# Antibody mutations at a winged helix-turn-helix surface

The starting design is an antibody Fv that sits across the strands and neighboring loops of a winged helix-turn-helix domain-containing protein from a Deltaproteobacteria bacterium.

Target: MNLKRAILLEYRRVHDASPAAPYLHARDGLAARLGVAYEALAAHVKELEQGRFLHWKAQDLYKLSPRGLRVTADPTELEREFPEE

Starting design: VH: EVQLVQSGAEVKKPGSSVKVSCKASGGSLRNYADSWVRQAPGQGLEWMGVIISFGGFINYAQKFQGRVTITADESTSTAYMELSSLRSEDTAVYYCARIDLSGDSNSAFDYWGQGTLVTVSS VL: NFMLTQPHSVSESPGKTVTISCTRSSGKIRPKRLQWYQQRPGSAPTTVIYDGSKRASGVPDRFSGSIDSSSNSASLTISGLKTEDEADYYCQSYDDDVEPDVFGGGTKLTVL

Predicted starting complex, target first:
Amino acid sequence: MNLKRAILLEYRRVHDASPAAPYLHARDGLAARLGVAYEALAAHVKELEQGRFLHWKAQDLYKLSPRGLRVTADPTELEREFPEE
Amino acid sequence: EVQLVQSGAEVKKPGSSVKVSCKASGGSLRNYADSWVRQAPGQGLEWMGVIISFGGFINYAQKFQGRVTITADESTSTAYMELSSLRSEDTAVYYCARIDLSGDSNSAFDYWGQGTLVTVSS
Amino acid sequence: NFMLTQPHSVSESPGKTVTISCTRSSGKIRPKRLQWYQQRPGSAPTTVIYDGSKRASGVPDRFSGSIDSSSNSASLTISGLKTEDEADYYCQSYDDDVEPDVFGGGTKLTVL
């Protein structure tokens, strides 16, 4: 499993469900949705923020950046940047 | 354009509790994080905790865990901080500070209340 | 669990340049997690610098922020000092997850 891909797709799901409040807590919300301990996600979340795919808001709260929105909306870009395998 | 207006100064006895309010007027009423920060006379700033309007997330500084309770009433755009078991060392100005989650800035306190002096004296 | 260490006080003459340091005690300093606040006597703090180097709205360009990874520190630099810059300055950082926000001890700037 490409955890960065899974993280981005989960934030895309949150964005699509609630565009006016497209936020998700990484420790409590993201980990529960993915069924993975947050300790396994933490480094990936930081790397996605550093790559400007996620925007950090406060505490452990993030949303997709404009770059994250573009890559998750385009299956070709998503596979190139974050392949399943 | 957002203003945070805090409740007035209070004088309390040791062992009692105080509840300070912080009402937002103007600006966004939904996507925010409100922190409480205190400053004892002649001292620096000390973070106490935060409430995030989205999802009801709360986090407290370890020093205040068990004595502080932070709540919010979204219908009145008011946050509250209650500190119990007051001691003379709790004499300070208490500030609320807000991050606007809809903005572009990261975790900067965009707005500060005017401060509330709480004096704990015997 | 880290500390941010600032000098207690700095002073300089009007028109000159001053630099206030903020050193992180453990773990690597995070540029996008570092802010500077100004507090004039009797007033609430206001944001001067966020994300290590970005000026808040309305802050003059003579205020600048920088990060030095090799010394694990941040700096607030104020050029063209004015008497109105006389204030206390605090750095602040938050390092990931549920770590509490940490303030530096504060620096009193005197403009002589």

H: and L: mark the binder's heavy and light chains, and target residues have no prefix. Numbering is sequential along each chain.

H:I52, H:F54 and H:L101 gather around L61, while H:F57 lies against H25 and Q59. L:Y94 covers W56 and Q59, and L:R33 forms a salt bridge with E49 on a helix.

Every structure here, like every gain, loss or tie, is computed rather than measured. Each step mutates the incumbent, the best design so far, and is judged against it.

## Step 1

Problem: What does H:S102D do in CDR-H3?

Solution: It is expected to make little difference, so the start remains the incumbent. Serine only grazes Y23 and K57. Aspartate hydrogen-bonds to Y23, without evident benefit in this design.

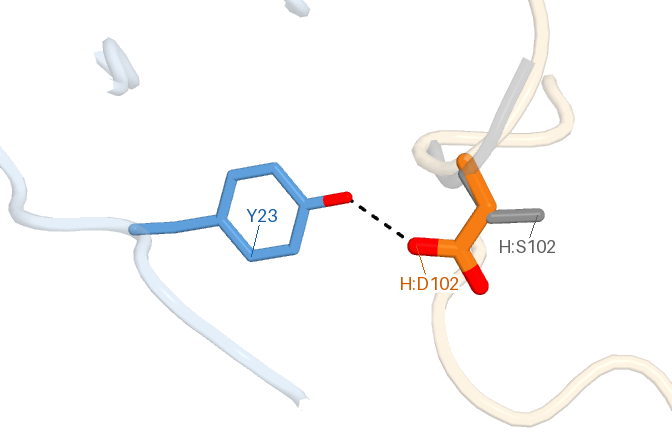
H:S102D beside Y23, with the old side chain gray, the new one orange and the target blue. Dashes in these pictures mark polar contacts in a single prediction; the description keeps to bonds found in a majority of the models.

## Step 2

Problem: How do H:G55L and L:E99N fare together?

Solution: They are expected to help and are carried forward. Neither original residue holds a steady contact. Leucine in CDR-H2 now meets the hydrophobic L61, and the asparagine backbone in CDR-L3 bonds to Q59, although H:N31 loses A20 and Y23. Either mutation could be responsible.

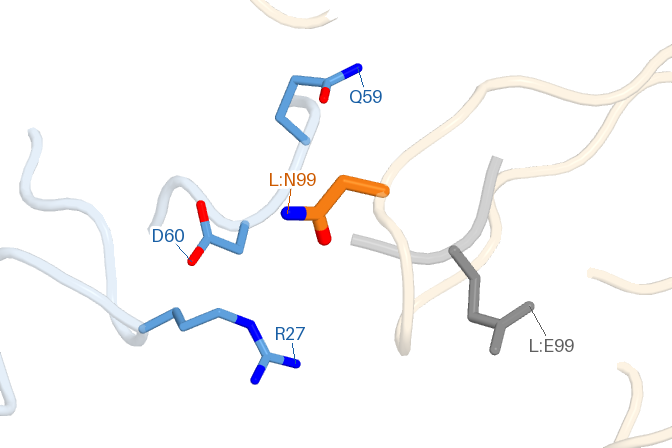
L:E99N with R27, Q59 and D60.

## Step 3

Problem: What does H:S102D do on this incumbent?

Solution: The variant is more likely to bind, by the model, and takes over. Aspartate's side chain bonds to Y23 where serine used its backbone, and H:N31 regains A20 and Y23. Comparison with step 1 suggests that this mutation's value depends on the surrounding sequence.

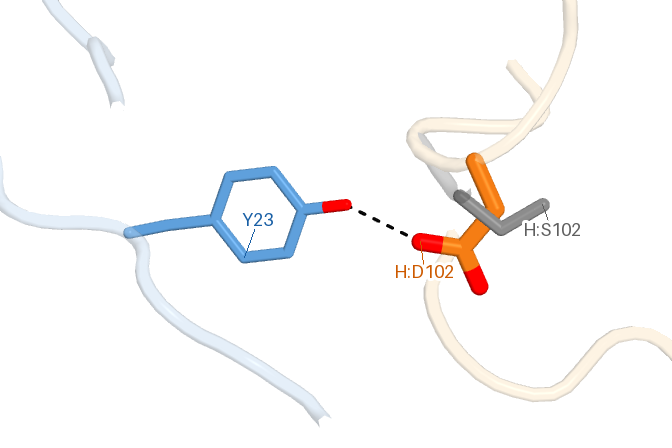
H:S102D beside Y23.

## Step 4

Problem: What follows from H:G103Q?

Solution: It is expected to hurt and is dropped. Glycine only brushes K57. Glutamine's backbone bonds to that lysine, but H:S107 loses its own backbone bond there. CDR-H3 may need glycine's flexibility at this position.

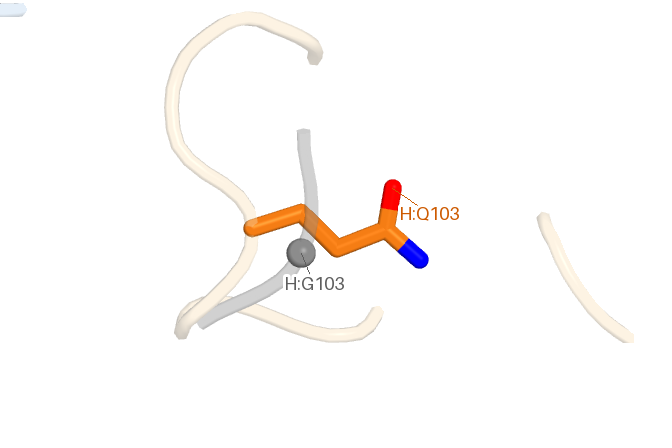
H:G103Q, with no target residue near enough to draw.

## Step 5

Problem: How does H:F57N fare with H:L101S?

Solution: By the model, this variant is far less likely to bind, so the incumbent stays. Phenylalanine rests on H25 and Q59, and leucine on Y23 and L61. The variant cannot be placed reliably, leaving its contacts unknown. Lost hydrophobic packing is a plausible cause, but neither mutation is isolated.

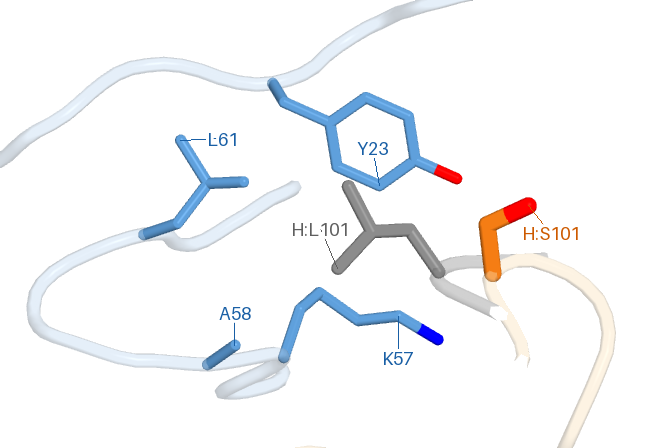
H:L101S laid onto the incumbent's pose, with Y23, K57, A58 and L61.

## Step 6

Problem: What does H:F57S do in CDR-H2?

Solution: It is expected to help and joins the incumbent. Serine gives up phenylalanine's contact with Q59 but stays against H25 and hydrogen-bonds to it. A small hydroxyl side chain seems to suit this histidine better than a bulky ring does.

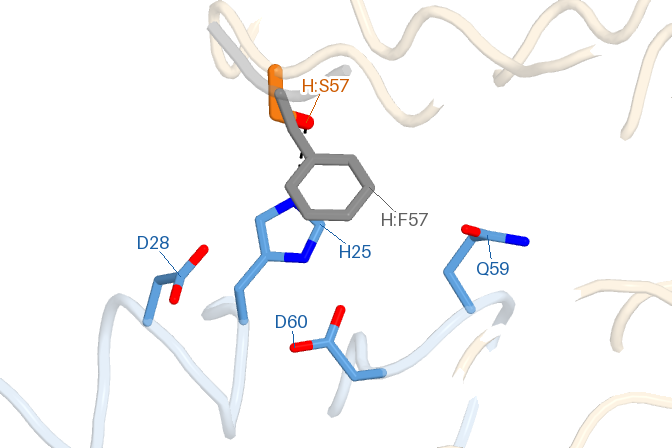
H:F57S with H25, D28, Q59 and D60.

## Step 7

Problem: What happens with L:D97G in CDR-L3?

Solution: It is expected to hurt badly and is discarded. Aspartate makes a salt bridge with K46 and a backbone bond to R27, whereas glycine merely skims R27. Glycine may loosen the loop that presents this backbone, so charge need not be the cause.

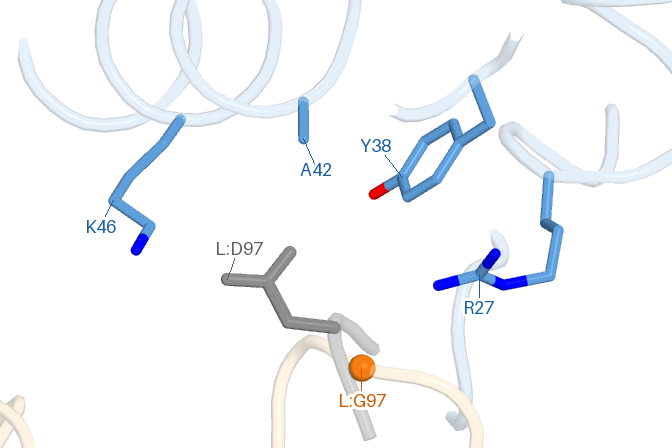
L:D97G with R27, Y38, A42 and K46.

## Step 8

Problem: What comes of pairing H:N31V with L:V98G?

Solution: Binding becomes much less likely, by the model, and neither is kept. Valine retains asparagine's packing on A21 and Y23 but cannot bond to the A20 backbone. Glycine trades a faint R27 contact for a backbone bond with Q59. The pose shifts, and H:L101 loses its packing against Y23 and L61, which may explain the cost.

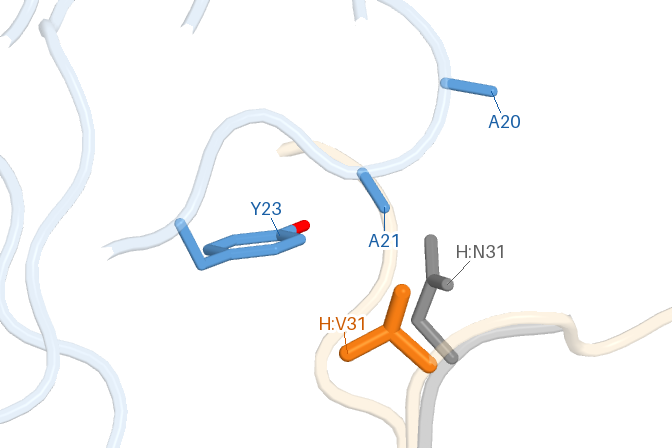
H:N31V with A20, A21 and Y23.

## Step 9

Problem: How do H:S107G and L:P100V fare?

Solution: The pair is expected to help, giving a new incumbent. Glycine sheds serine's W56 contact but keeps the backbone bond with K57. Valine just reaches Q59, where proline has no steady contact, and L:D97 loses its K46 salt bridge. These contacts do not explain the gain.

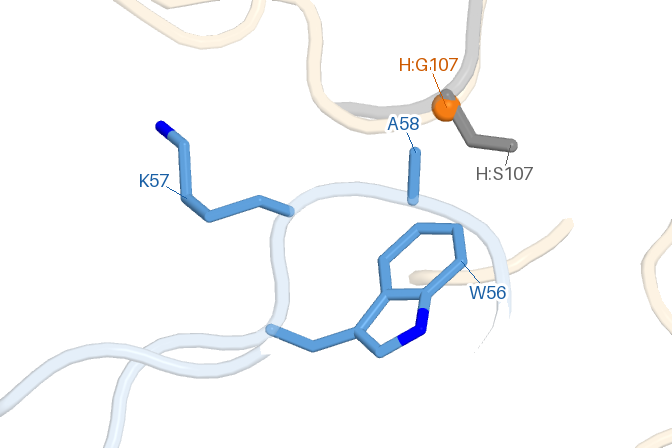
H:S107G with W56, K57 and A58.

## Step 10

Problem: What do L:R33P and L:D96S do together?

Solution: The variant is about as likely to bind, by the model, and is not adopted. Proline still touches W56 but lacks arginine's links to E49 and Y62. Serine preserves the backbone bond to R27. L:R30 also loses E49, suggesting that these salt bridges are dispensable.

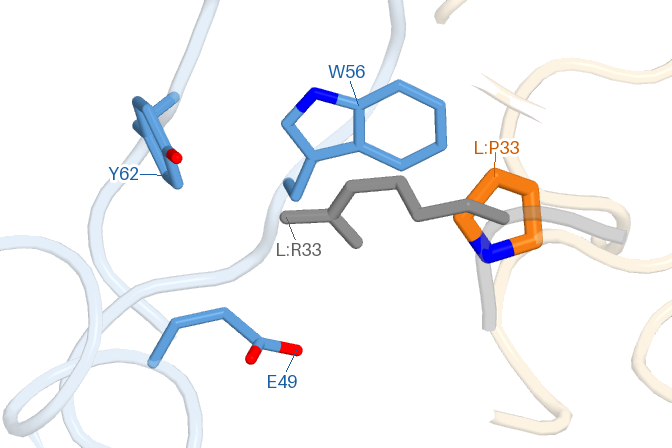
L:R33P with E49, W56 and Y62.

## Step 11

Problem: What is the effect of H:N31I with L:D97K?

Solution: Little change is expected, and the incumbent stands. Isoleucine keeps the packing on A21 and Y23, while H:R30 takes over the bond to A20. Lysine reverses the charge yet retains the backbone bond to R27, supporting a backbone explanation for step 7.

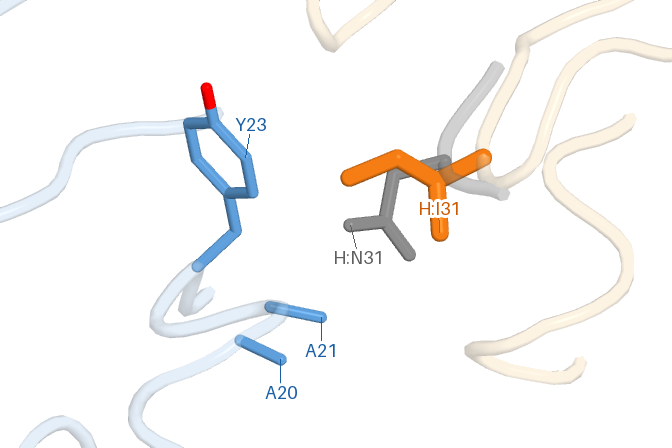
H:N31I with A20, A21 and Y23.

## Step 12

Problem: How does L:Y94L fare in CDR-L3?

Solution: It is expected neither to help nor to hurt, and is left out. Leucine covers W56 and Q59 as tyrosine does, without bonding to the backbones of Q59 and D60. New contacts between L:N99 and Q59 may compensate.

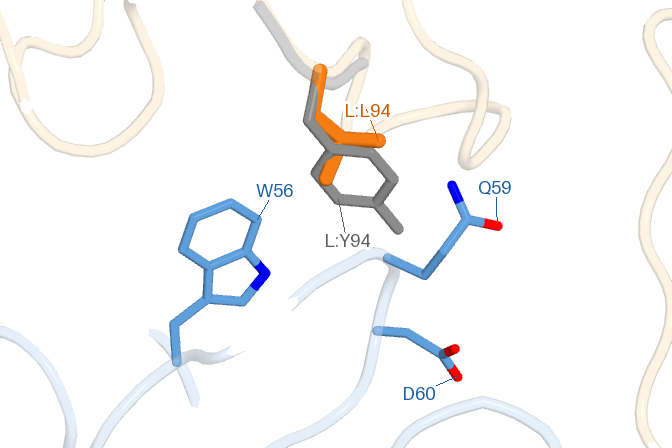
L:Y94L with W56, Q59 and D60.

## Step 13

Problem: What follows from H:N31D plus H:L101Q?

Solution: The pair is expected to hurt greatly and is rejected. Aspartate loses asparagine's hold on A20, A21 and Y23. Glutamine keeps leucine's backbone bonds but lies against A21 and Y23, leaving L61, and H:D102 loses its Y23 bond. As in step 5, a polar replacement may suit leucine's site poorly, though the accompanying mutation prevents firm blame.

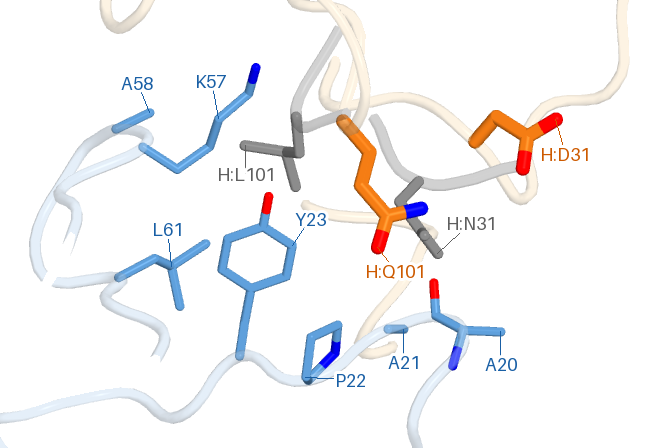
H:L101Q and H:N31D with A20, A21, Y23, K57 and L61.

## Step 14

Problem: What do H:N106D and L:V98N do?

Solution: By the model, binding is about equally likely, so neither is retained. Aspartate keeps asparagine's packing on W56 and K57, bonds to H55 and forms a salt bridge with K57. Either light-chain residue only grazes R27. The cost of stripping water from a charge may offset the added bonds.

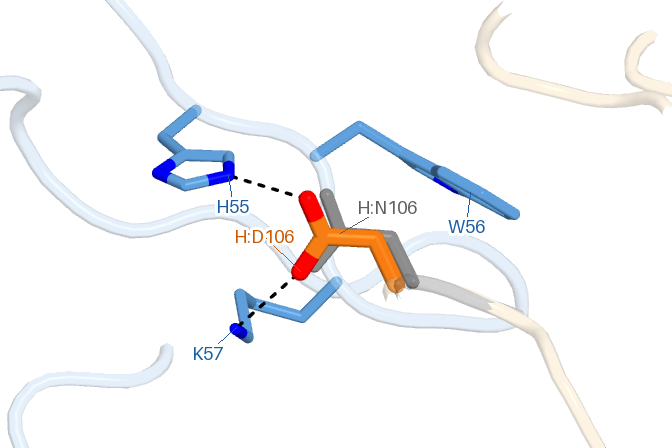
H:N106D with H55, W56 and K57.

## Step 15

Problem: How does L:R30A fare with L:Y94F?

Solution: The expected effect is neutral, and the incumbent remains. Alanine forfeits the E49 salt bridge. Phenylalanine stays against W56 and Q59 but lacks the hydroxyl that bonds to the target's backbone. As in step 12, packing appears sufficient here.

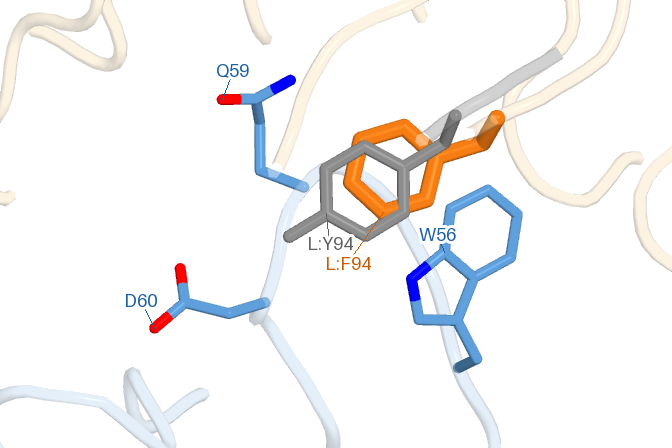
L:Y94F with W56, Q59 and D60.

## Step 16

Problem: What does H:V50I do in CDR-H2?

Solution: It leaves the design about as likely to bind, by the model, and is not kept. Both side chains rest on Q59, and the extra carbon finds no new partner.

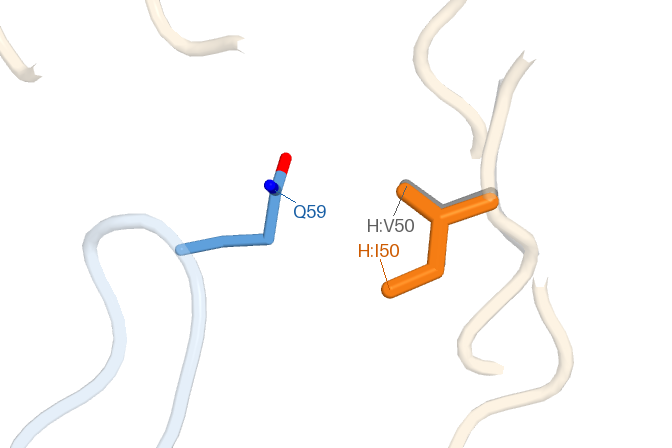
H:V50I beside Q59.

## Step 17

Problem: What happens with H:D102E?

Solution: No clear change is expected, so aspartate stays. The longer glutamate loses the Y23 hydrogen bond and only brushes A20 and Y23. That bond alone therefore seems unlikely to explain step 3.

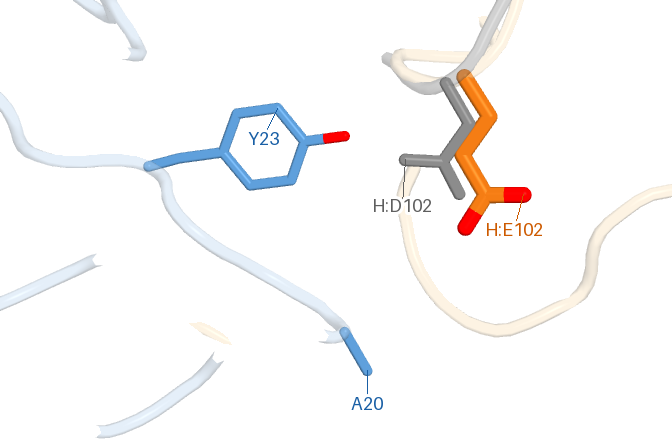
H:D102E with A20 and Y23.

## Step 18

Problem: How does L:D96S fare alone?

Solution: It is expected to have little effect, and the incumbent holds. Both residues bond to R27 through the backbone, which probably explains the tolerance.

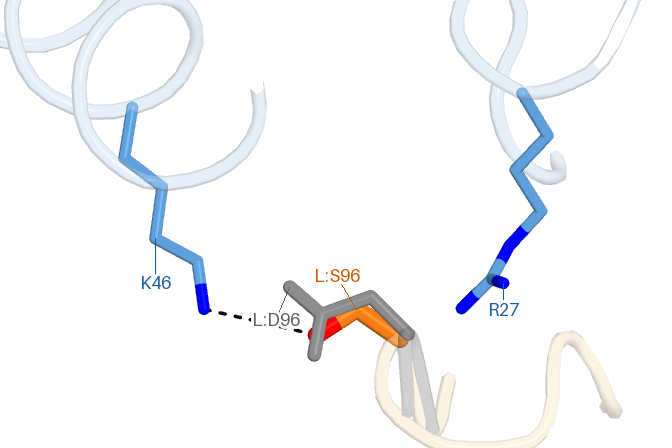
L:D96S with R27 and K46.

## The resulting design

The overall best is the incumbent from step 9, carrying H:G55L, H:F57S, H:S102D, H:S107G, L:E99N and L:P100V. By the model, it is far more likely to bind than the start, and its interface is predicted with confidence.

Final design: VH: EVQLVQSGAEVKKPGSSVKVSCKASGGSLRNYADSWVRQAPGQGLEWMGVIISFLGSINYAQKFQGRVTITADESTSTAYMELSSLRSEDTAVYYCARIDLDGDSNGAFDYWGQGTLVTVSS VL: NFMLTQPHSVSESPGKTVTISCTRSSGKIRPKRLQWYQQRPGSAPTTVIYDGSKRASGVPDRFSGSIDSSSNSASLTISGLKTEDEADYYCQSYDDDVNVDVFGGGTKLTVL

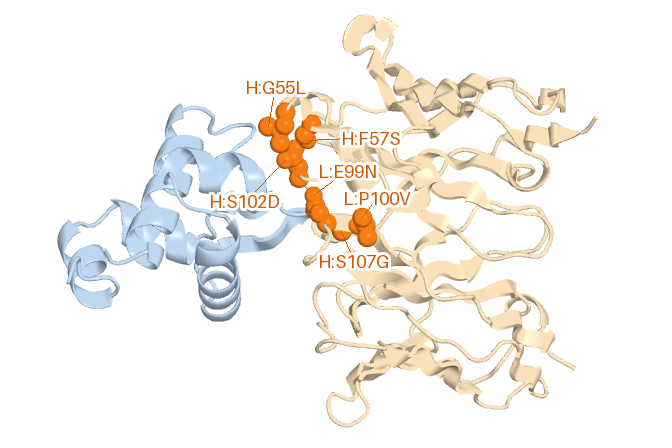
The whole complex, with the target pale blue, the binder pale orange and side chains that differ from the start as orange spheres.

## What this target wants from a binder

The predictions favor hydrophobic cover over Y23 and L61, supplied by H:I52, H:F54, H:L55 and H:L101. Nearby, they favor small, polar H:S57 against H25 and an acidic residue at H:102. H:G103 and H:G107 meet K57 through their backbones. W56 and Q59 accept an aromatic residue or leucine at L:94, while R27 is held by the backbone at L:96 and L:97.

The predictions argue against glycine at L:97 and glutamine at H:103. Polar replacements for H:L101, and H:N31V with L:V98G, also look risky, though that evidence comes only from paired mutations. Salt bridges to E49, K46 or K57 appear to matter less than preserving the packing and the shape of the loops.